Designing an antibody Fv against a putative integron gene cassette protein

The target is a putative integron gene cassette protein from bacteria: MTKLTTRDSNGHDVRIGDSIRVLSLDMDAFDFLQENERNDIESMIDEVFEVEDTYKSGTAKITKSLNRGRGRSETHTITLLPMQFQLVQSTLAGV

The starting Fv, numbered sequentially along each chain, is: VH: QVQLEQSGAEVKKPGSSVKVSCKASGPTSDRYIDSWVRQAPGQGLEWMGRIIPIAGLTNYAQKFQGRVTFTADKSTATSYMELRSLKSEDTAVYYCARKEAESSSTPYDVWGLGTTVTVSS VL: DIVMTQSPLSLPVIPGEPASISCRSSQSLVNSNGNTLLDWYLQKPGQSPQLLIYLASNRFSGVPDRFSGSGSGTDFTLTISRVEAEDVGVYYCLQSLNSSSQTFGGGTKLEIK

All structures and binding outcomes here are computed predictions, not measurements.

Does VH N59S tend to improve or spoil binding? It is predicted to spoil it, so the starting design remains the reference, the best design so far. In CDR-H2, VH Asn59 hydrogen bonds to target His76 and the backbone of target Thr75. The shorter serine keeps only the backbone bond, and the salt bridge from VH Arg50 to target Glu37 also disappears. These losses plausibly explain the drop.

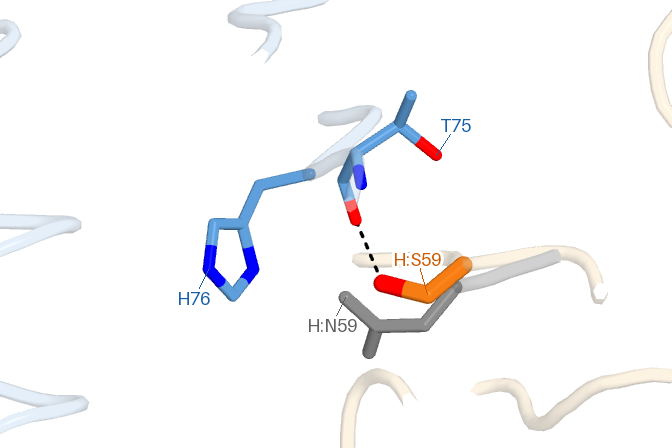
VH N59S, with the old side chain gray, the new one orange, and target Thr75 and His76 blue. The close-ups each come from a single predicted structure, whose polar contacts are dashed; the text counts only contacts that most of the models share.

Can you tell whether VH G56L damages the interface? No, it likely benefits binding, and this candidate becomes the reference. Leucine keeps glycine's backbone hydrogen bond with target Thr79 and adds a side chain that rests against that residue. Next door, VH Leu57 gains contact with target Ile78, so closer packing may account for the gain.

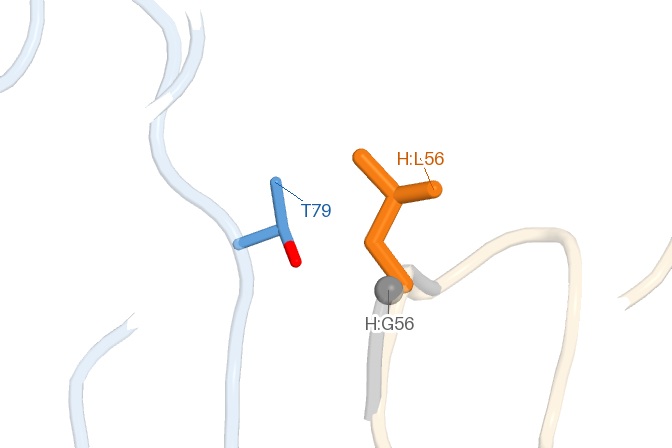
VH G56L beside target Thr79.

Does the candidate with VH L57S, S103T and S104P hold the target more tightly? Seemingly not; its predicted grip loosens greatly. VH Leu57 nestles among target Phe30, Ile41, His76 and Ile78, a largely hydrophobic patch, whereas serine reaches only Phe30. In CDR-H3, VH Pro104 loses serine's hydrogen bonds, while VH residue 103 only grazes target Phe32 either way. The blame cannot yet be divided.

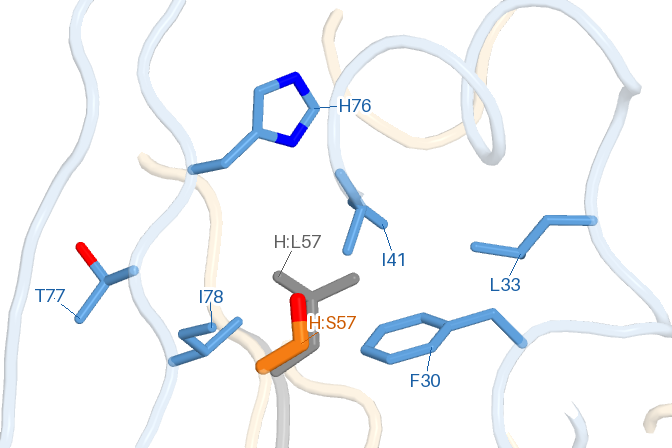
VH L57S with target Phe30, Ile41, His76 and Ile78.

Do VH L57A and N59M with VL N98D improve affinity? No, predicted affinity drops sharply. The mutations trim the leucine in the hydrophobic patch, remove the amide that bonds to target Thr75 and His76, and put an acid near target Glu74. Any could hurt, but the candidate cannot be placed reliably on the target, so its contacts are unknown.

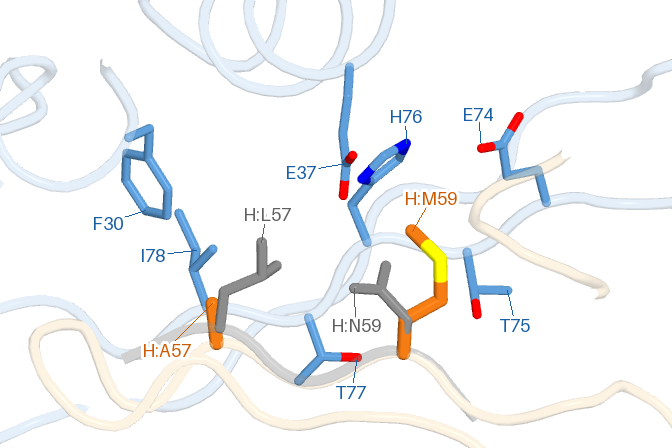
VH L57A and N59M with target Phe30, Thr75, His76 and Ile78.

Does VH S104P alone tend to improve or spoil binding? It is predicted to spoil it badly. VH Ser104 pairs its backbone with that of target Phe32 and also hydrogen bonds to target Gln34 and Glu37. Proline lies against the same target loop but makes none of these bonds. It has neither a backbone NH nor a hydroxyl, and its packing apparently cannot compensate.

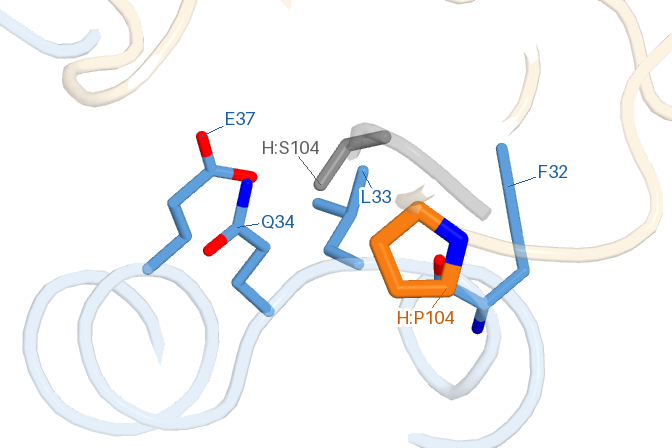
VH S104P with target Phe32, Leu33, Gln34 and Glu37.

Would VL L97T, S99N and S100L damage the interface? No, binding likely holds, and the reference is unchanged. In CDR-L3, VL Asn99 preserves serine's hydrogen bond to target Glu37, and VL residue 97 stays at the fringe of target Gln34. VL Leu100 trades hydrogen bonds with target Glu74 and Thr75 for packing against target Glu74 and His76, perhaps an even exchange.

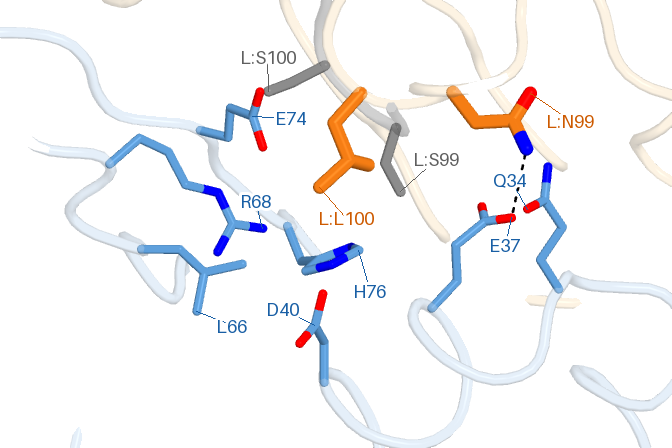
VL S100L and S99N with target Gln34, Glu37, Glu74 and His76.

Does the candidate with VH I33Q and S103E plus VL N98I grip more tightly? Seemingly not; its modelled hold is far weaker. In CDR-H1, VH Ile33 leans on target Phe32, which the polar glutamine hardly reaches. VH Glu103 remains peripheral, and VL Ile98 still meets target Glu74, although VL Ser99 and Ser100 lose their backbone bonds to it. Poorer cover for the aromatic ring is one possible cause.

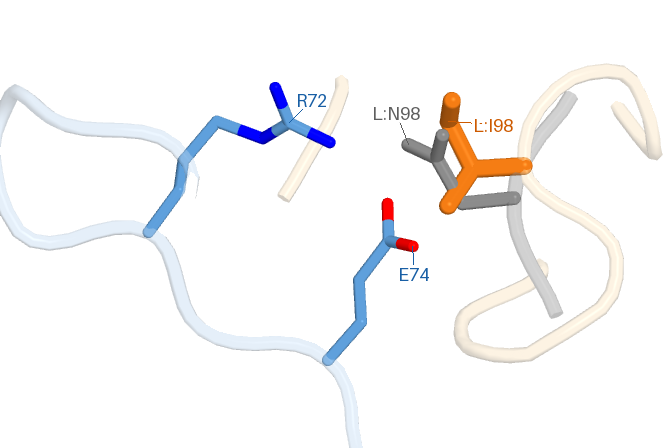
VL N98I with target Arg72 and Glu74.

Could you say whether VH L57K improves affinity? No, computed affinity falls steeply, and no dependable binding arrangement emerges. Lysine brings a charge to where leucine contacts target Phe30, Ile41, His76 and Ile78. Burying a charge is costly, and this single mutation suggests that the patch needs an uncharged partner.

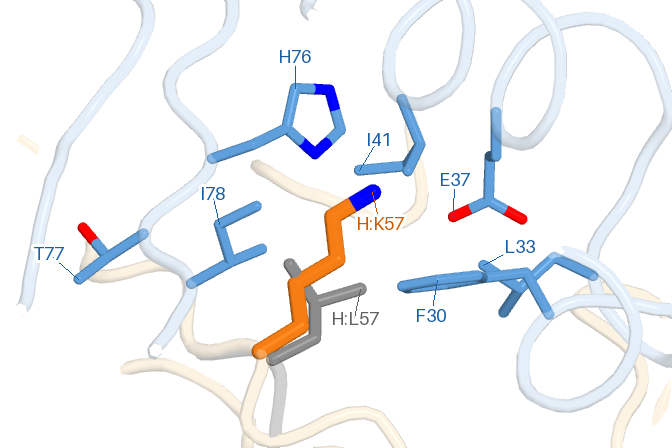
VH L57K laid onto the reference pose, with target Phe30, Ile41, His76 and Ile78.

Do VH R31Y and I33L with VL S99K tend to improve or spoil binding? They are predicted to spoil it severely, and the Fv sits differently. VH Arg31 forms a salt bridge with target Asp31, whereas its tyrosine replacement occupies the hydrophobic patch. VH Leu33 loses isoleucine's contact with target Phe32, and VL residue 99 leaves target Glu37 to pair, as lysine, with target Asp31. The new contacts apparently fail to replace the old.

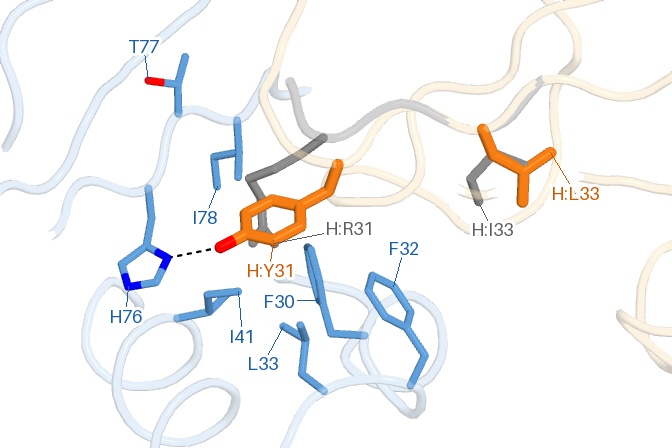
VH R31Y and I33L with target Phe30, Phe32, Ile41 and His76, the old binder laid onto the new pose.

Can you tell whether VH I52L, E102L and S104P damage the interface? Yes, binding likely suffers greatly. VH Leu52 touches target Phe32 and Leu33 as isoleucine does, and VH residue 102 has little contact to lose. Proline again removes the backbone bond with target Phe32 and, given its effect alone, is the probable cause.

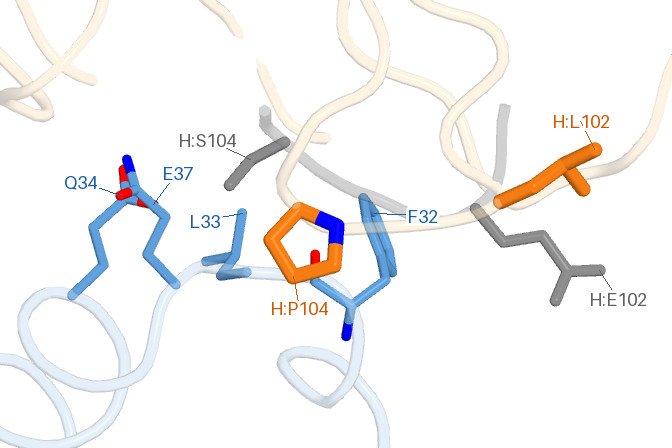
VH S104P and E102L with target Phe32, Leu33, Gln34 and Glu37.

Does the candidate with VH E102L and S104E plus VL N98Q hold on more tightly? Seemingly yes; predicted binding improves, and it becomes the reference. Unlike proline, VH Glu104 keeps the backbone bond with target Phe32, while giving up serine's other hydrogen bonds and lying against target Gln34. VH Leu102 and VL Gln98 only brush the target, but VH Ala101 now meets target Phe32 and VL Leu37 meets target Gln34. A snugger fit around this loop may help, though no single mutation can take the credit.

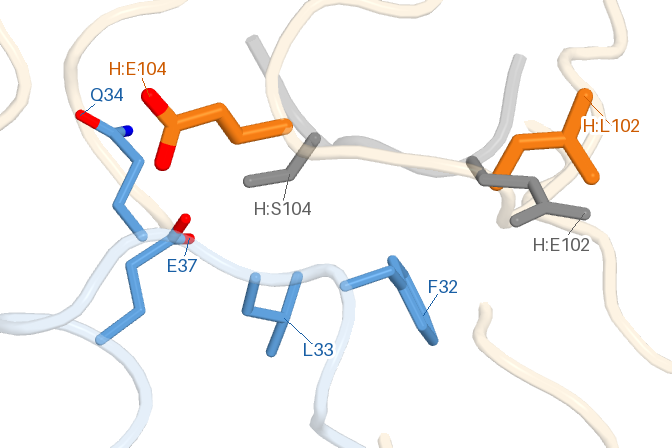
VH S104E and E102L with target Phe32, Leu33, Gln34 and Glu37.

Does VH L56D with VL L37F and S100I improve affinity? No, predicted affinity is steady, and the reference stands. VH Asp56 keeps the backbone bond with target Thr79 but loses leucine's packing, which therefore seems dispensable in this combination. VL Phe37 contacts target Gln34 as leucine does, and VL Ile100 stays against target Glu74 without serine's hydrogen bonds.

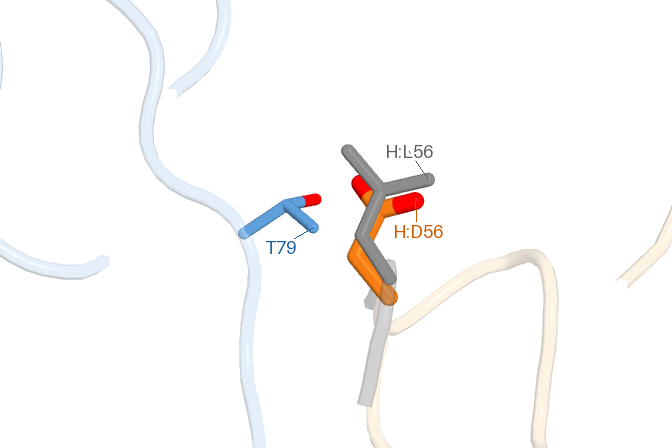
VH L56D beside target Thr79.

Do VH L57Y and T58S with VL L37F tend to improve or spoil binding? They are predicted to improve it, and all three enter the reference. VH Tyr57 retains leucine's contacts across the hydrophobic patch and adds a hydrogen bond to target His76. VH Ser58 keeps the backbone bond with target Thr77, which VH Tyr60 now touches, and VL Phe37 maintains contact with target Gln34. Tyrosine's ring and hydroxyl plausibly suit this site, but its effect is not isolated.

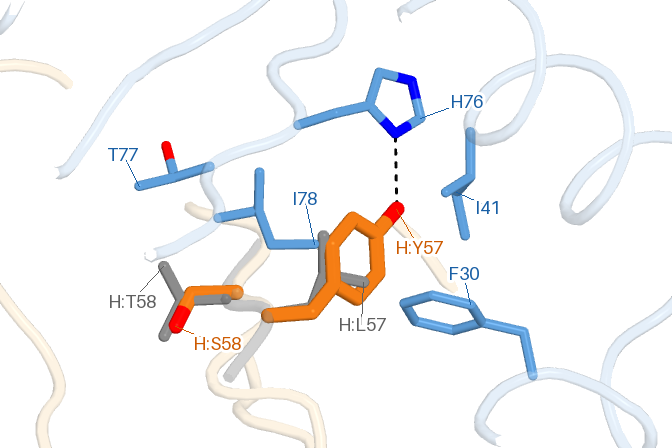
VH L57Y and T58S with target Phe30, Ile41, His76, Thr77 and Ile78.

Would VH I52L, Y57S and E104P damage the interface? Yes, binding likely suffers heavily. VH Ser57 retains only target Phe30 among tyrosine's partners, VH Pro104 loses the backbone bond with target Phe32, and VH Leu52 no longer reaches target Leu33. The first two echo earlier losses and probably matter most.

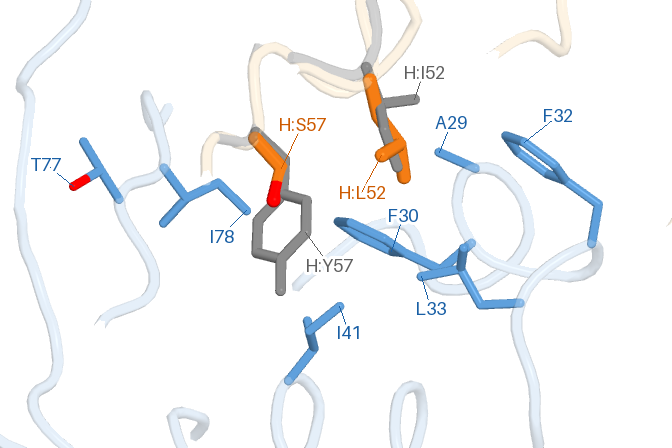
VH Y57S and I52L with target Phe30, Phe32, Leu33, Ile41 and Ile78.

Does the VL L97N candidate hold the target more tightly? Seemingly not; its predicted grip loosens. Both residues bond to target Gln34 through their backbone, so the local contact does not explain the result. Contacts shift elsewhere, with VH Ile33 leaving target Phe32 and VH Ile52 leaving target Leu33, so the effect may be indirect.

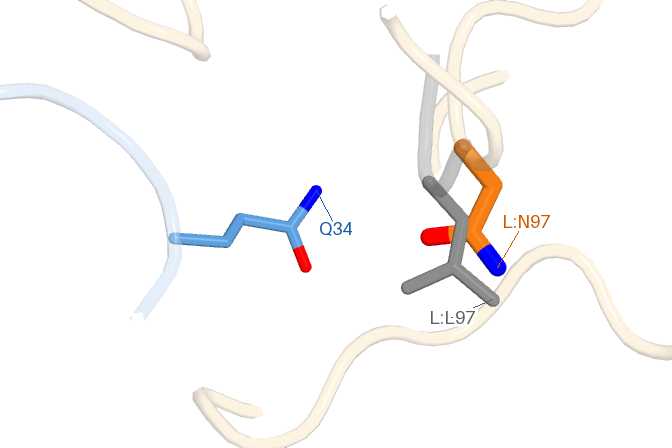
VL L97N beside target Gln34.

Could you say whether VH Y57L and S58T with VL Q98N improve affinity? No, expected affinity drops a long way. All three restore starting residues. VH Leu57 now contacts target Phe30 and Ile41 but loses target His76 and Ile78. VH Thr58 keeps its backbone bond and VL Asn98 gains a hydrogen bond to target Glu74, so the less well filled patch is the likeliest cause, though unproven.

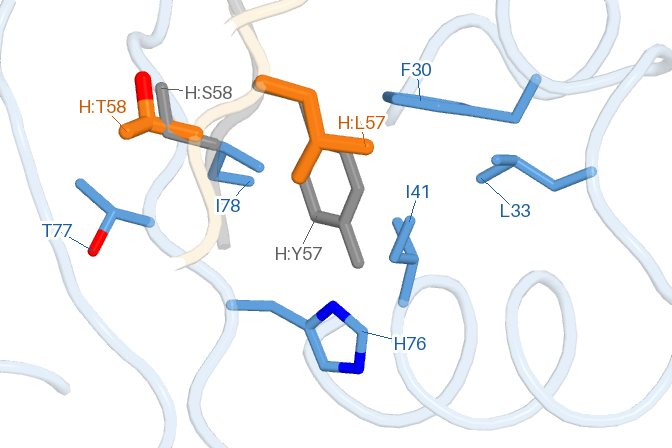
VH Y57L and S58T with target Phe30, Ile41, His76, Thr77 and Ile78.

The best design carries VH G56L, L57Y, T58S, E102L and S104E with VL L37F and N98Q. It is predicted to bind far better than the start, through a confidently modelled interface: VH: QVQLEQSGAEVKKPGSSVKVSCKASGPTSDRYIDSWVRQAPGQGLEWMGRIIPIALYSNYAQKFQGRVTFTADKSTATSYMELRSLKSEDTAVYYCARKEALSESTPYDVWGLGTTVTVSS VL: DIVMTQSPLSLPVIPGEPASISCRSSQSLVNSNGNTFLDWYLQKPGQSPQLLIYLASNRFSGVPDRFSGSGSGTDFTLTISRVEAEDVGVYYCLQSLQSSSQTFGGGTKLEIK

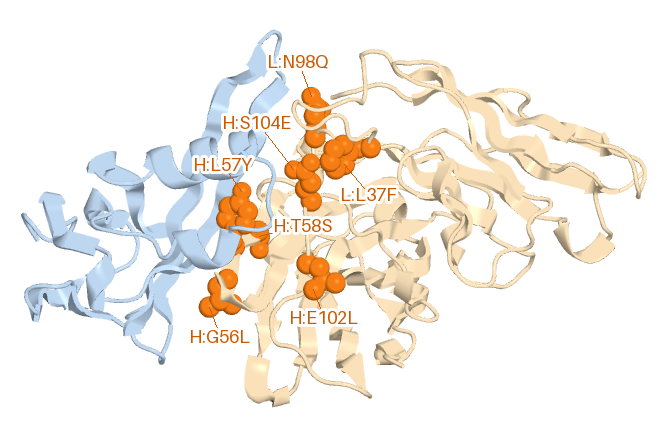
The final complex, with the target pale blue, the binder pale orange and side chains that differ from the start as orange spheres.

The predictions favor a large, uncharged side chain at VH 57, with tyrosine in the best design, against target Phe30, Ile41, His76 and Ile78. On either side, VH 56 and 58 make backbone bonds to the target strand, and leucine does better than glycine at VH 56. They also favor a residue at VH 104 that keeps the backbone bond with target Phe32, as serine and glutamate do, with nonpolar VH Ile33, Ile52 and Ala101 around that phenylalanine.

Around this core, the favored design pairs VH Arg31 and Arg50 with target Asp31 and Glu37, keeps the hydrogen bonding VH Asn59, and retains VL Leu97 by target Gln34. VL 100 appears to accept serine or a larger hydrophobic residue. The predictions argue against serine at VH 59 and asparagine at VL 97, and most strongly against proline at VH 104 and lysine, and probably small residues too, at VH 57.